Side-chain changes in a nanobody against a Cellvibrio ferritin-like protein

The target was a ferritin-like domain-containing protein from Cellvibrio, possibly one domain of a longer chain: MKTETNEHLVDWLRDAHAMENQMETLLKGQFERIEHYVELKAAIQAHLEATRSHQVSVRNSIERLGGDTSAIKDLGAKIMATGQNLVGTAMSDEVIKGAMTLYIFTHVAISSYSVLSSAADFYGDADVKHICEAALDDEIGMSKWLEKELPQLTQAFLTRTITSSDSASR

The binder was a nanobody, which began with this sequence: QVQLQESGGGLVQAGGSLRLSCAASGTSFRIRLMGWYRQAPGKEREFVATIGSSGDPYYADSVKGRFTISRDNAKNTVYLQMNSLKPEDTAVYYCAVVGMGPTLPLYWGQGTQVTVSS

Co-folded model of the target and the binder:
Amino acid sequence: MKTETNEHLVDWLRDAHAMENQMETLLKGQFERIEHYVELKAAIQAHLEATRSHQVSVRNSIERLGGDTSAIKDLGAKIMATGQNLVGTAMSDEVIKGAMTLYIFTHVAISSYSVLSSAADFYGDADVKHICEAALDDEIGMSKWLEKELPQLTQAFLTRTITSSDSASR
Amino acid sequence: QVQLQESGGGLVQAGGSLRLSCAASGTSFRIRLMGWYRQAPGKEREFVATIGSSGDPYYADSVKGRFTISRDNAKNTVYLQMNSLKPEDTAVYYCAVVGMGPTLPLYWGQGTQVTVSS
């Protein structure tokens, strides 16, 4: 039956949901800590909204395919949330390392949804294909924004370091 | 051409109330996030409140319980009800809008002055 044929699709949808839970944790932590970089703070907040929308769409797809979503937990790899490690509050360059970590994790998401999109095509699941394309658009948009913003963020950080160390780190 | 029309600023005595609004027009994208940031004299712009398209609000600690953010998705308009105003709320309040899609459209309004006299 279709459900048995699609077990990899359901498993990979669960993996994507776990990855989005990690993304949410990372985004929430950085949103709460960023004070002086308001464009970055706004972008992070918007991406948190995107992440929650992706979680809903992925969960709905898992349930439609007969998968259980009640056991999905925030068990994702803690390594990807390292931007919130114990050094972050004392680090003079926390905002730079945080933005670098976010940029990397958007590409984890891009690769995850690219694989899912291909699998959805293979199984002829237009609904999963659609949610993957929407999620890919969001992750690509954030990754391109971060890539463009990193030089400006670096200049702002270095300028603040010269004028006031208290406002530079975050 | 995206345009953000802010209104509702002004002069008010401490303990008073104001209601800010910001309407977004000319967008070719769906709006994911709307919100308010503020900049007081001699200070940097800071977060006040944001609300996503689902209606989930977030507030800075300094305004929790006093400010309420809301959103009309049909009009692409965000509102900030500001109660129990204090002199430290004096600032230029900026509307912010972030869109959806394969680019991250991020726009700021021109700002509206809020002055709270003691």

The site was mostly helical and drew mainly on two stretches of the target. One ran from F31 to R52 and included V38, the charged E39 and E49, and a cluster of alanines at 42, 43, 46 and 50. The other ran from the acidic D137 and D138 to M142 and W145. The nanobody met this surface with its three CDR loops and part of its framework. Residues are numbered sequentially along each chain, not by an antibody scheme.

All structures and outcomes described here were computed, and none was measured. Each mutant was made from the best design so far and compared with it.

G101Y, in the binder's CDR3, was predicted to be severely damaging. The glycine had made a backbone hydrogen bond to the target's D138, and with tyrosine the complex could not be modelled reliably. Glycine takes little room and allows backbone angles that other residues resist, so the loop may have depended on either property. The starting design was kept.

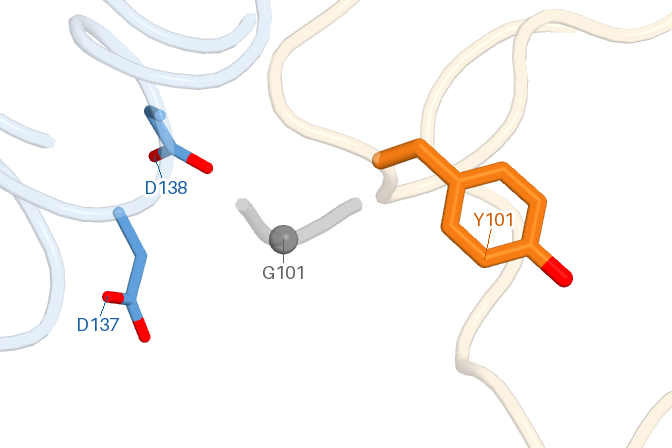
G101Y laid onto the earlier pose near D137 and D138, with the old side chain in gray, the new one in orange and target residues in blue. Dashes in these pictures mark polar contacts in a single prediction; the text follows the consensus of the predictions, so the two can differ.

P102K, one position along, was predicted to be advantageous. Proline had rested against the target's D137, and lysine kept that contact while also reaching I140. Its long carbon stem can lie against a hydrophobic residue, and its positive tip may suit the acidic neighbourhood, although no salt bridge appeared. This mutant became the best design so far.

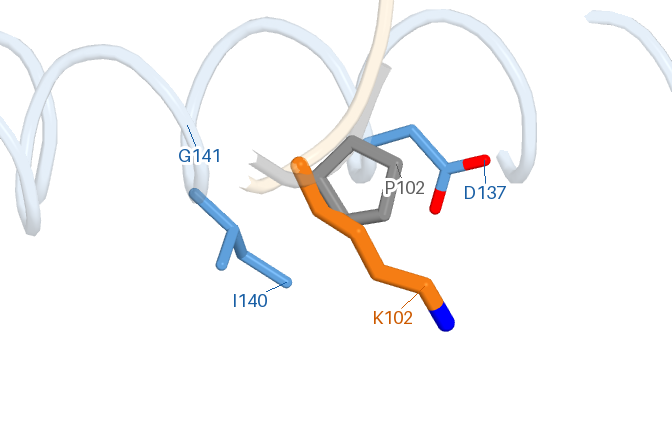
P102K with the target's D137, I140 and G141.

L106I, also in CDR3, was predicted to be tolerated, with no real gain or loss. In the lysine-bearing design, L106 touched the target's W145, and isoleucine did the same, while the binder's V98 lost contact with A42. Either hydrophobic shape seemed to serve here, and leucine stayed.

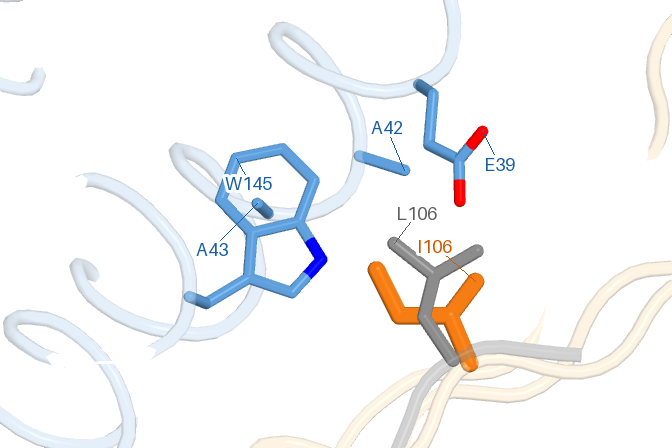
L106I with the target's E39, A42, A43 and W145.

With L33E, in CDR1, predicted binding was much weaker. Leucine had lain against the target's Q45 and A46, whereas the glutamate mutant had no dependable placement. A likely explanation is that a charge is costly to bury against alanine, especially with the target's E49 nearby. The change was dropped.

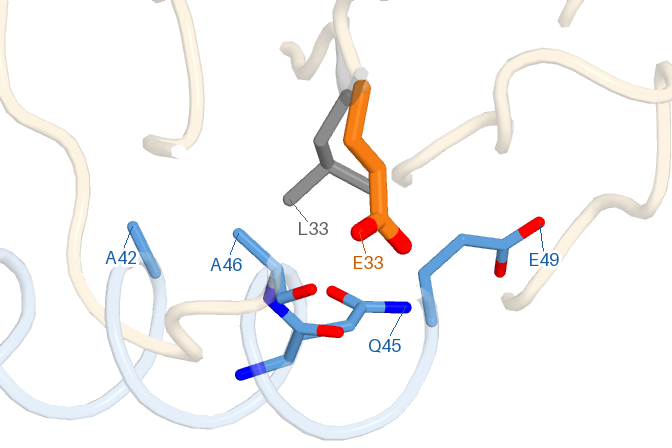
L33E laid onto the earlier pose, with the target's A42, Q45, A46 and E49.

R32D, next door, left predicted binding about the same. Arginine had touched the target's A46, E49 and A50 and formed a salt bridge with D138, and aspartate kept only the A46 contact. However, the binder's R30 took over the bridge, L33 reached A42 and M100 reached A46, while L106 left W145. This rearrangement may explain why reversing a charge cost so little. R32 remained in place.

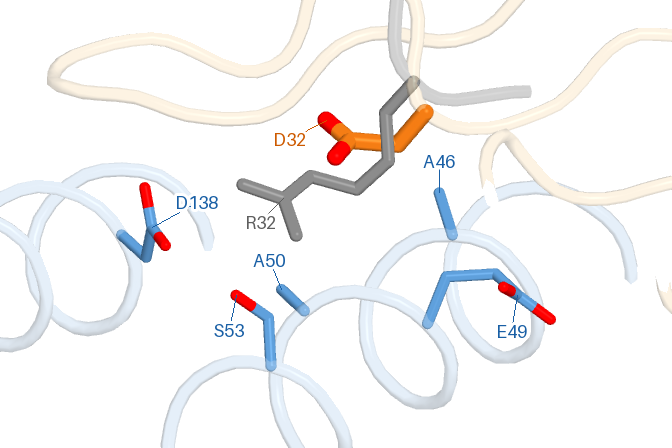
R32D with the target's A46, E49, A50, S53 and D138.

L33D was expected to hurt badly. The leucine's contacts with the target's Q45 and A46 gave way to a complex too uncertain to interpret. Aspartate carries the same charge as glutamate on a shorter arm, and it probably made an equally poor cover for this patch. Leucine was retained.

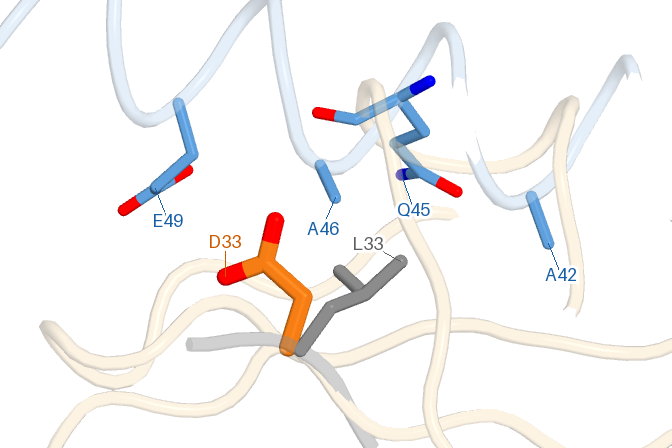
L33D laid onto the earlier pose, with the target's A42, Q45, A46 and E49.

S54H, in CDR2, was predicted to be neutral. Serine had only grazed the target's E49, and histidine found no consistent partner. The binder's W108 also lost its hydrogen bond to E39, with no evident penalty. Position 54 appeared to lie at the rim of the interface, and the change was not adopted.

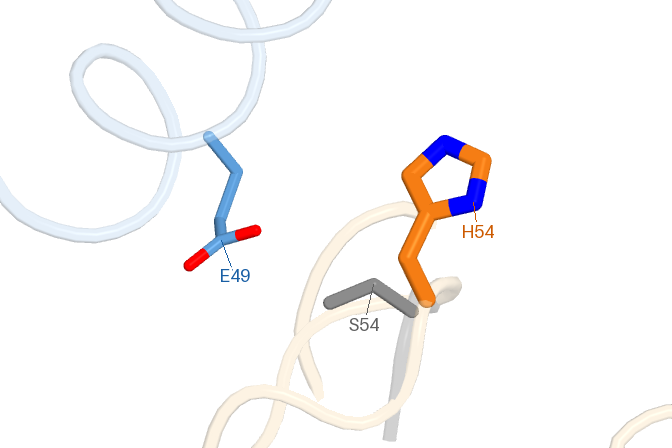
S54H beside the target's E49.

For K102T, predicted binding fell sharply. Lysine had spanned the target's D137 and I140, but with threonine no trustworthy arrangement emerged. Threonine is short, uncharged and branched close to the backbone. Since the uncharged proline had been workable here, lost charge alone seemed an incomplete explanation. Lysine stayed.

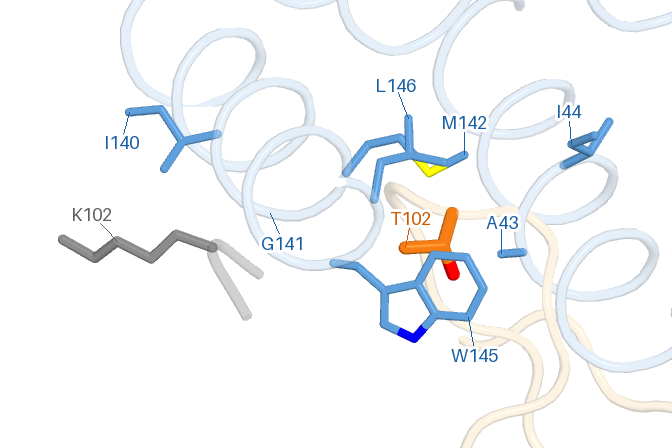
K102T laid onto the earlier pose, with target residues including I140, G141, M142 and W145.

K102I was predicted to be highly damaging. Isoleucine might seem a natural partner for the target's I140, yet the model no longer settled on a docking position. Like threonine, it branches at its first side-chain carbon, which may have disturbed the loop's shape. It too was discarded.

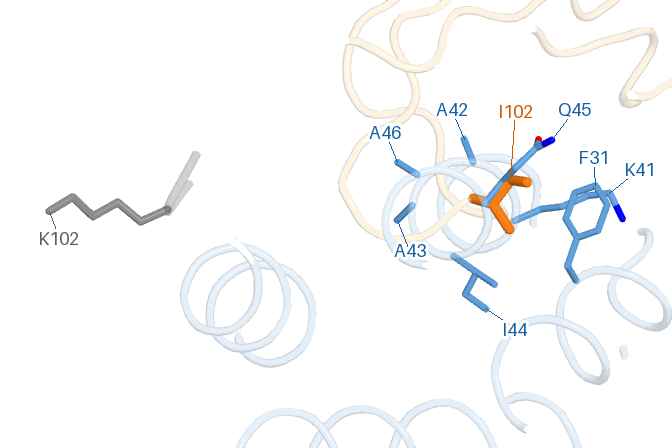
K102I laid onto the earlier pose, with target residues including F31, K41, A42, A43 and Q45.

L104F, further along CDR3, gave far weaker predicted binding. Leucine had nestled among the target's A43, G141, M142 and W145. Phenylalanine touched all of these and added A46, while the binder's L106 shifted from W145 to E39. The added contact did not mean a better fit, perhaps because the ring was too bulky for the hollow. L104 was kept.

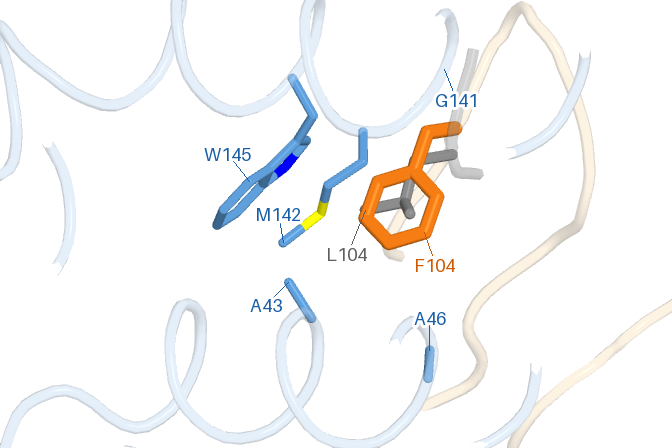
L104F among the target's A43, A46, G141, M142 and W145.

L104I was expected to hurt, though less severely. Isoleucine held on to the target's G141, M142 and W145 but lost A43. The binder's L106 again moved from W145 to E39, and W108 lost its hydrogen bond to E39. Leucine and isoleucine are the same size, so this hollow seemed to select for shape as well as hydrophobicity. The best design so far was unchanged.

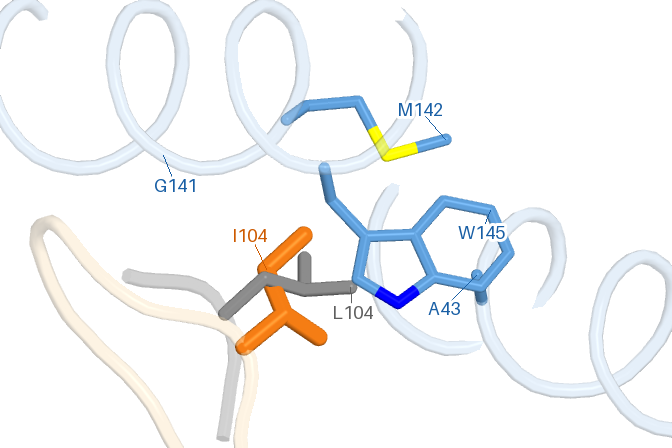
L104I among the target's A43, G141, M142 and W145.

G52D, in CDR2, was predicted to be damaging. Glycine had made only glancing contact with the target's E49, while aspartate pressed a second negative charge against it. The binder's S53 gained a hydrogen bond to E49, but L104 lost A43. Repulsion between the acids plausibly outweighed the new bond, and glycine remained.

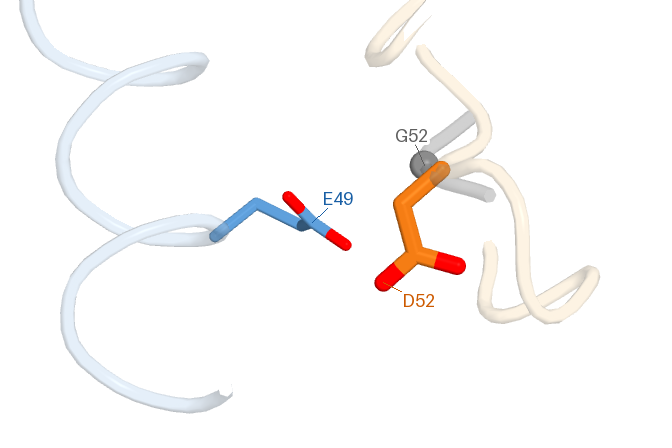
G52D beside the target's E49.

With L33M, predicted binding was much weaker. Methionine touched the target's Q45 and A46 just as leucine had, and the binder's M100 gained A46. Elsewhere, R32 lost E49, R45 lost V38 and L106 lost W145. These shifts did not clearly explain so large a drop, but they suggested that leucine's shape helped seat the whole nanobody. The mutant was set aside.

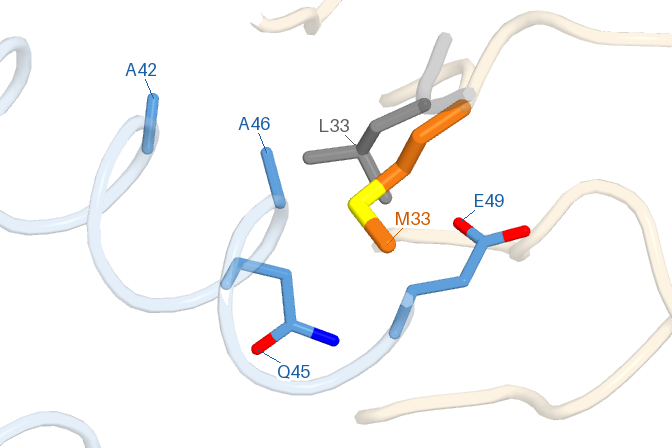
L33M with the target's A42, Q45, A46 and E49.

L33N was predicted to be very damaging. The nanobody adopted a different pose, in which asparagine had no stable target contact to replace those with Q45 and A46. Acidic, neutral polar and flexible hydrophobic replacements had now all fared poorly, pointing to a need for both leucine's nonpolar surface and its shape. L33 stayed.

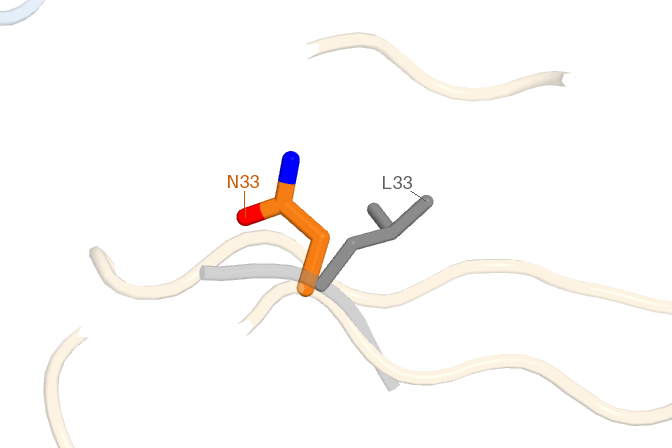
L33N with the old binder laid onto the new pose, where no target residue is close enough to be drawn.

K102R was expected to hurt greatly. Arginine preserved the positive charge that lysine had held near the target's D137 and I140, yet it yielded no credible model of the complex. Charge was therefore not sufficient. The broad, flat tip of arginine may have fitted poorly, but there were no reliable contacts to confirm this. Lysine was retained.

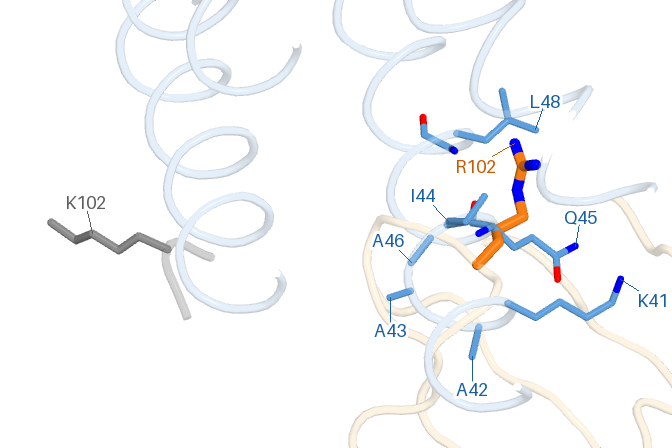
K102R laid onto the earlier pose, with target residues including K41, A42, Q45, A46 and E49.

With R32L, predicted binding was stronger. Leucine kept the arginine's contacts with the target's A46, E49 and A50, and the binder's R30 took over the salt bridge to D138. M100 gained A46 and H47, while L106 left W145. The neutral R32D mutant had shown much the same rearrangement without reaching E49 or A50, so the benefit probably came from covering that alanine-rich patch with a nonpolar side chain. This change was carried forward.

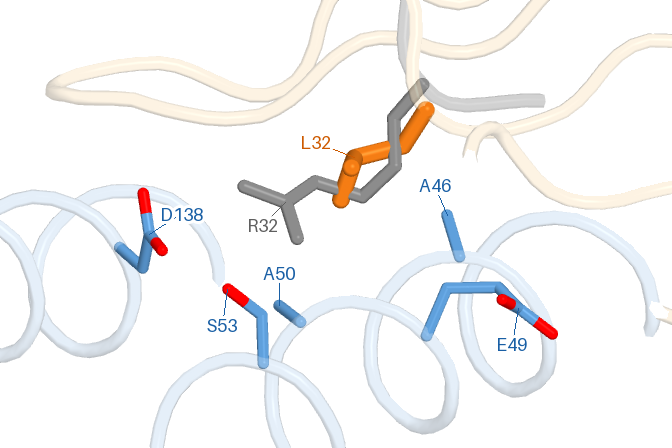
R32L with the target's A46, E49, A50, S53 and D138.

The best design overall was R32L/P102K, which had a confidently modelled interface and stronger predicted binding than the start: QVQLQESGGGLVQAGGSLRLSCAASGTSFRILLMGWYRQAPGKEREFVATIGSSGDPYYADSVKGRFTISRDNAKNTVYLQMNSLKPEDTAVYYCAVVGMGKTLPLYWGQGTQVTVSS

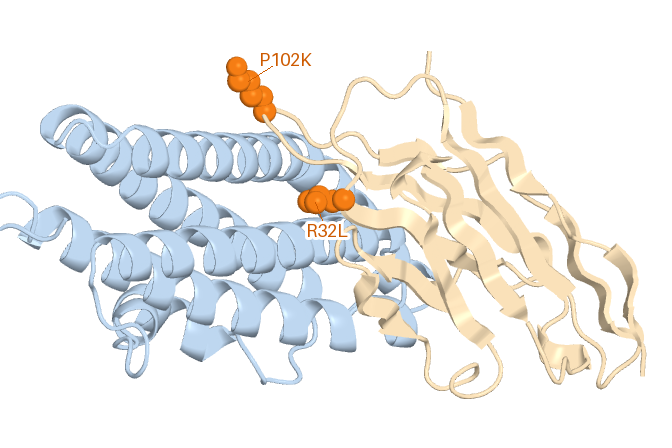
The final complex, with the target in pale blue, the binder in pale orange and the R32L/P102K side chains as orange spheres.

For this target, the predictions favored closely fitting nonpolar side chains over the alanine-rich helix. Binder L32 covered A46, E49 and A50, L33 covered Q45 and A46, and L104 sat among A43, M142 and W145, supported by V98 and M100. At the acidic edge, they favored glycine at binder position 101 and lysine at 102, beside D137, with R30 bridging to D138.

The surrounding contacts were present in both the starting and final designs, though their positions were never varied. Binder Y37, R45 and W108 gathered around the target's V38, F47 met F31 and K41, and T50 and Y58 met Q45. Polar links ran from binder E44 to H36 and R160, from Y58 to R52 and from W108 to E39.

The predictions argued against replacing the binder's L33 or L104, even with other hydrophobic residues. They also disfavored tyrosine at 101, threonine, isoleucine or arginine at 102, and an acid at 52 facing the target's E49. Positions 54 and 106 each accepted the one alternative tried, with no predicted benefit.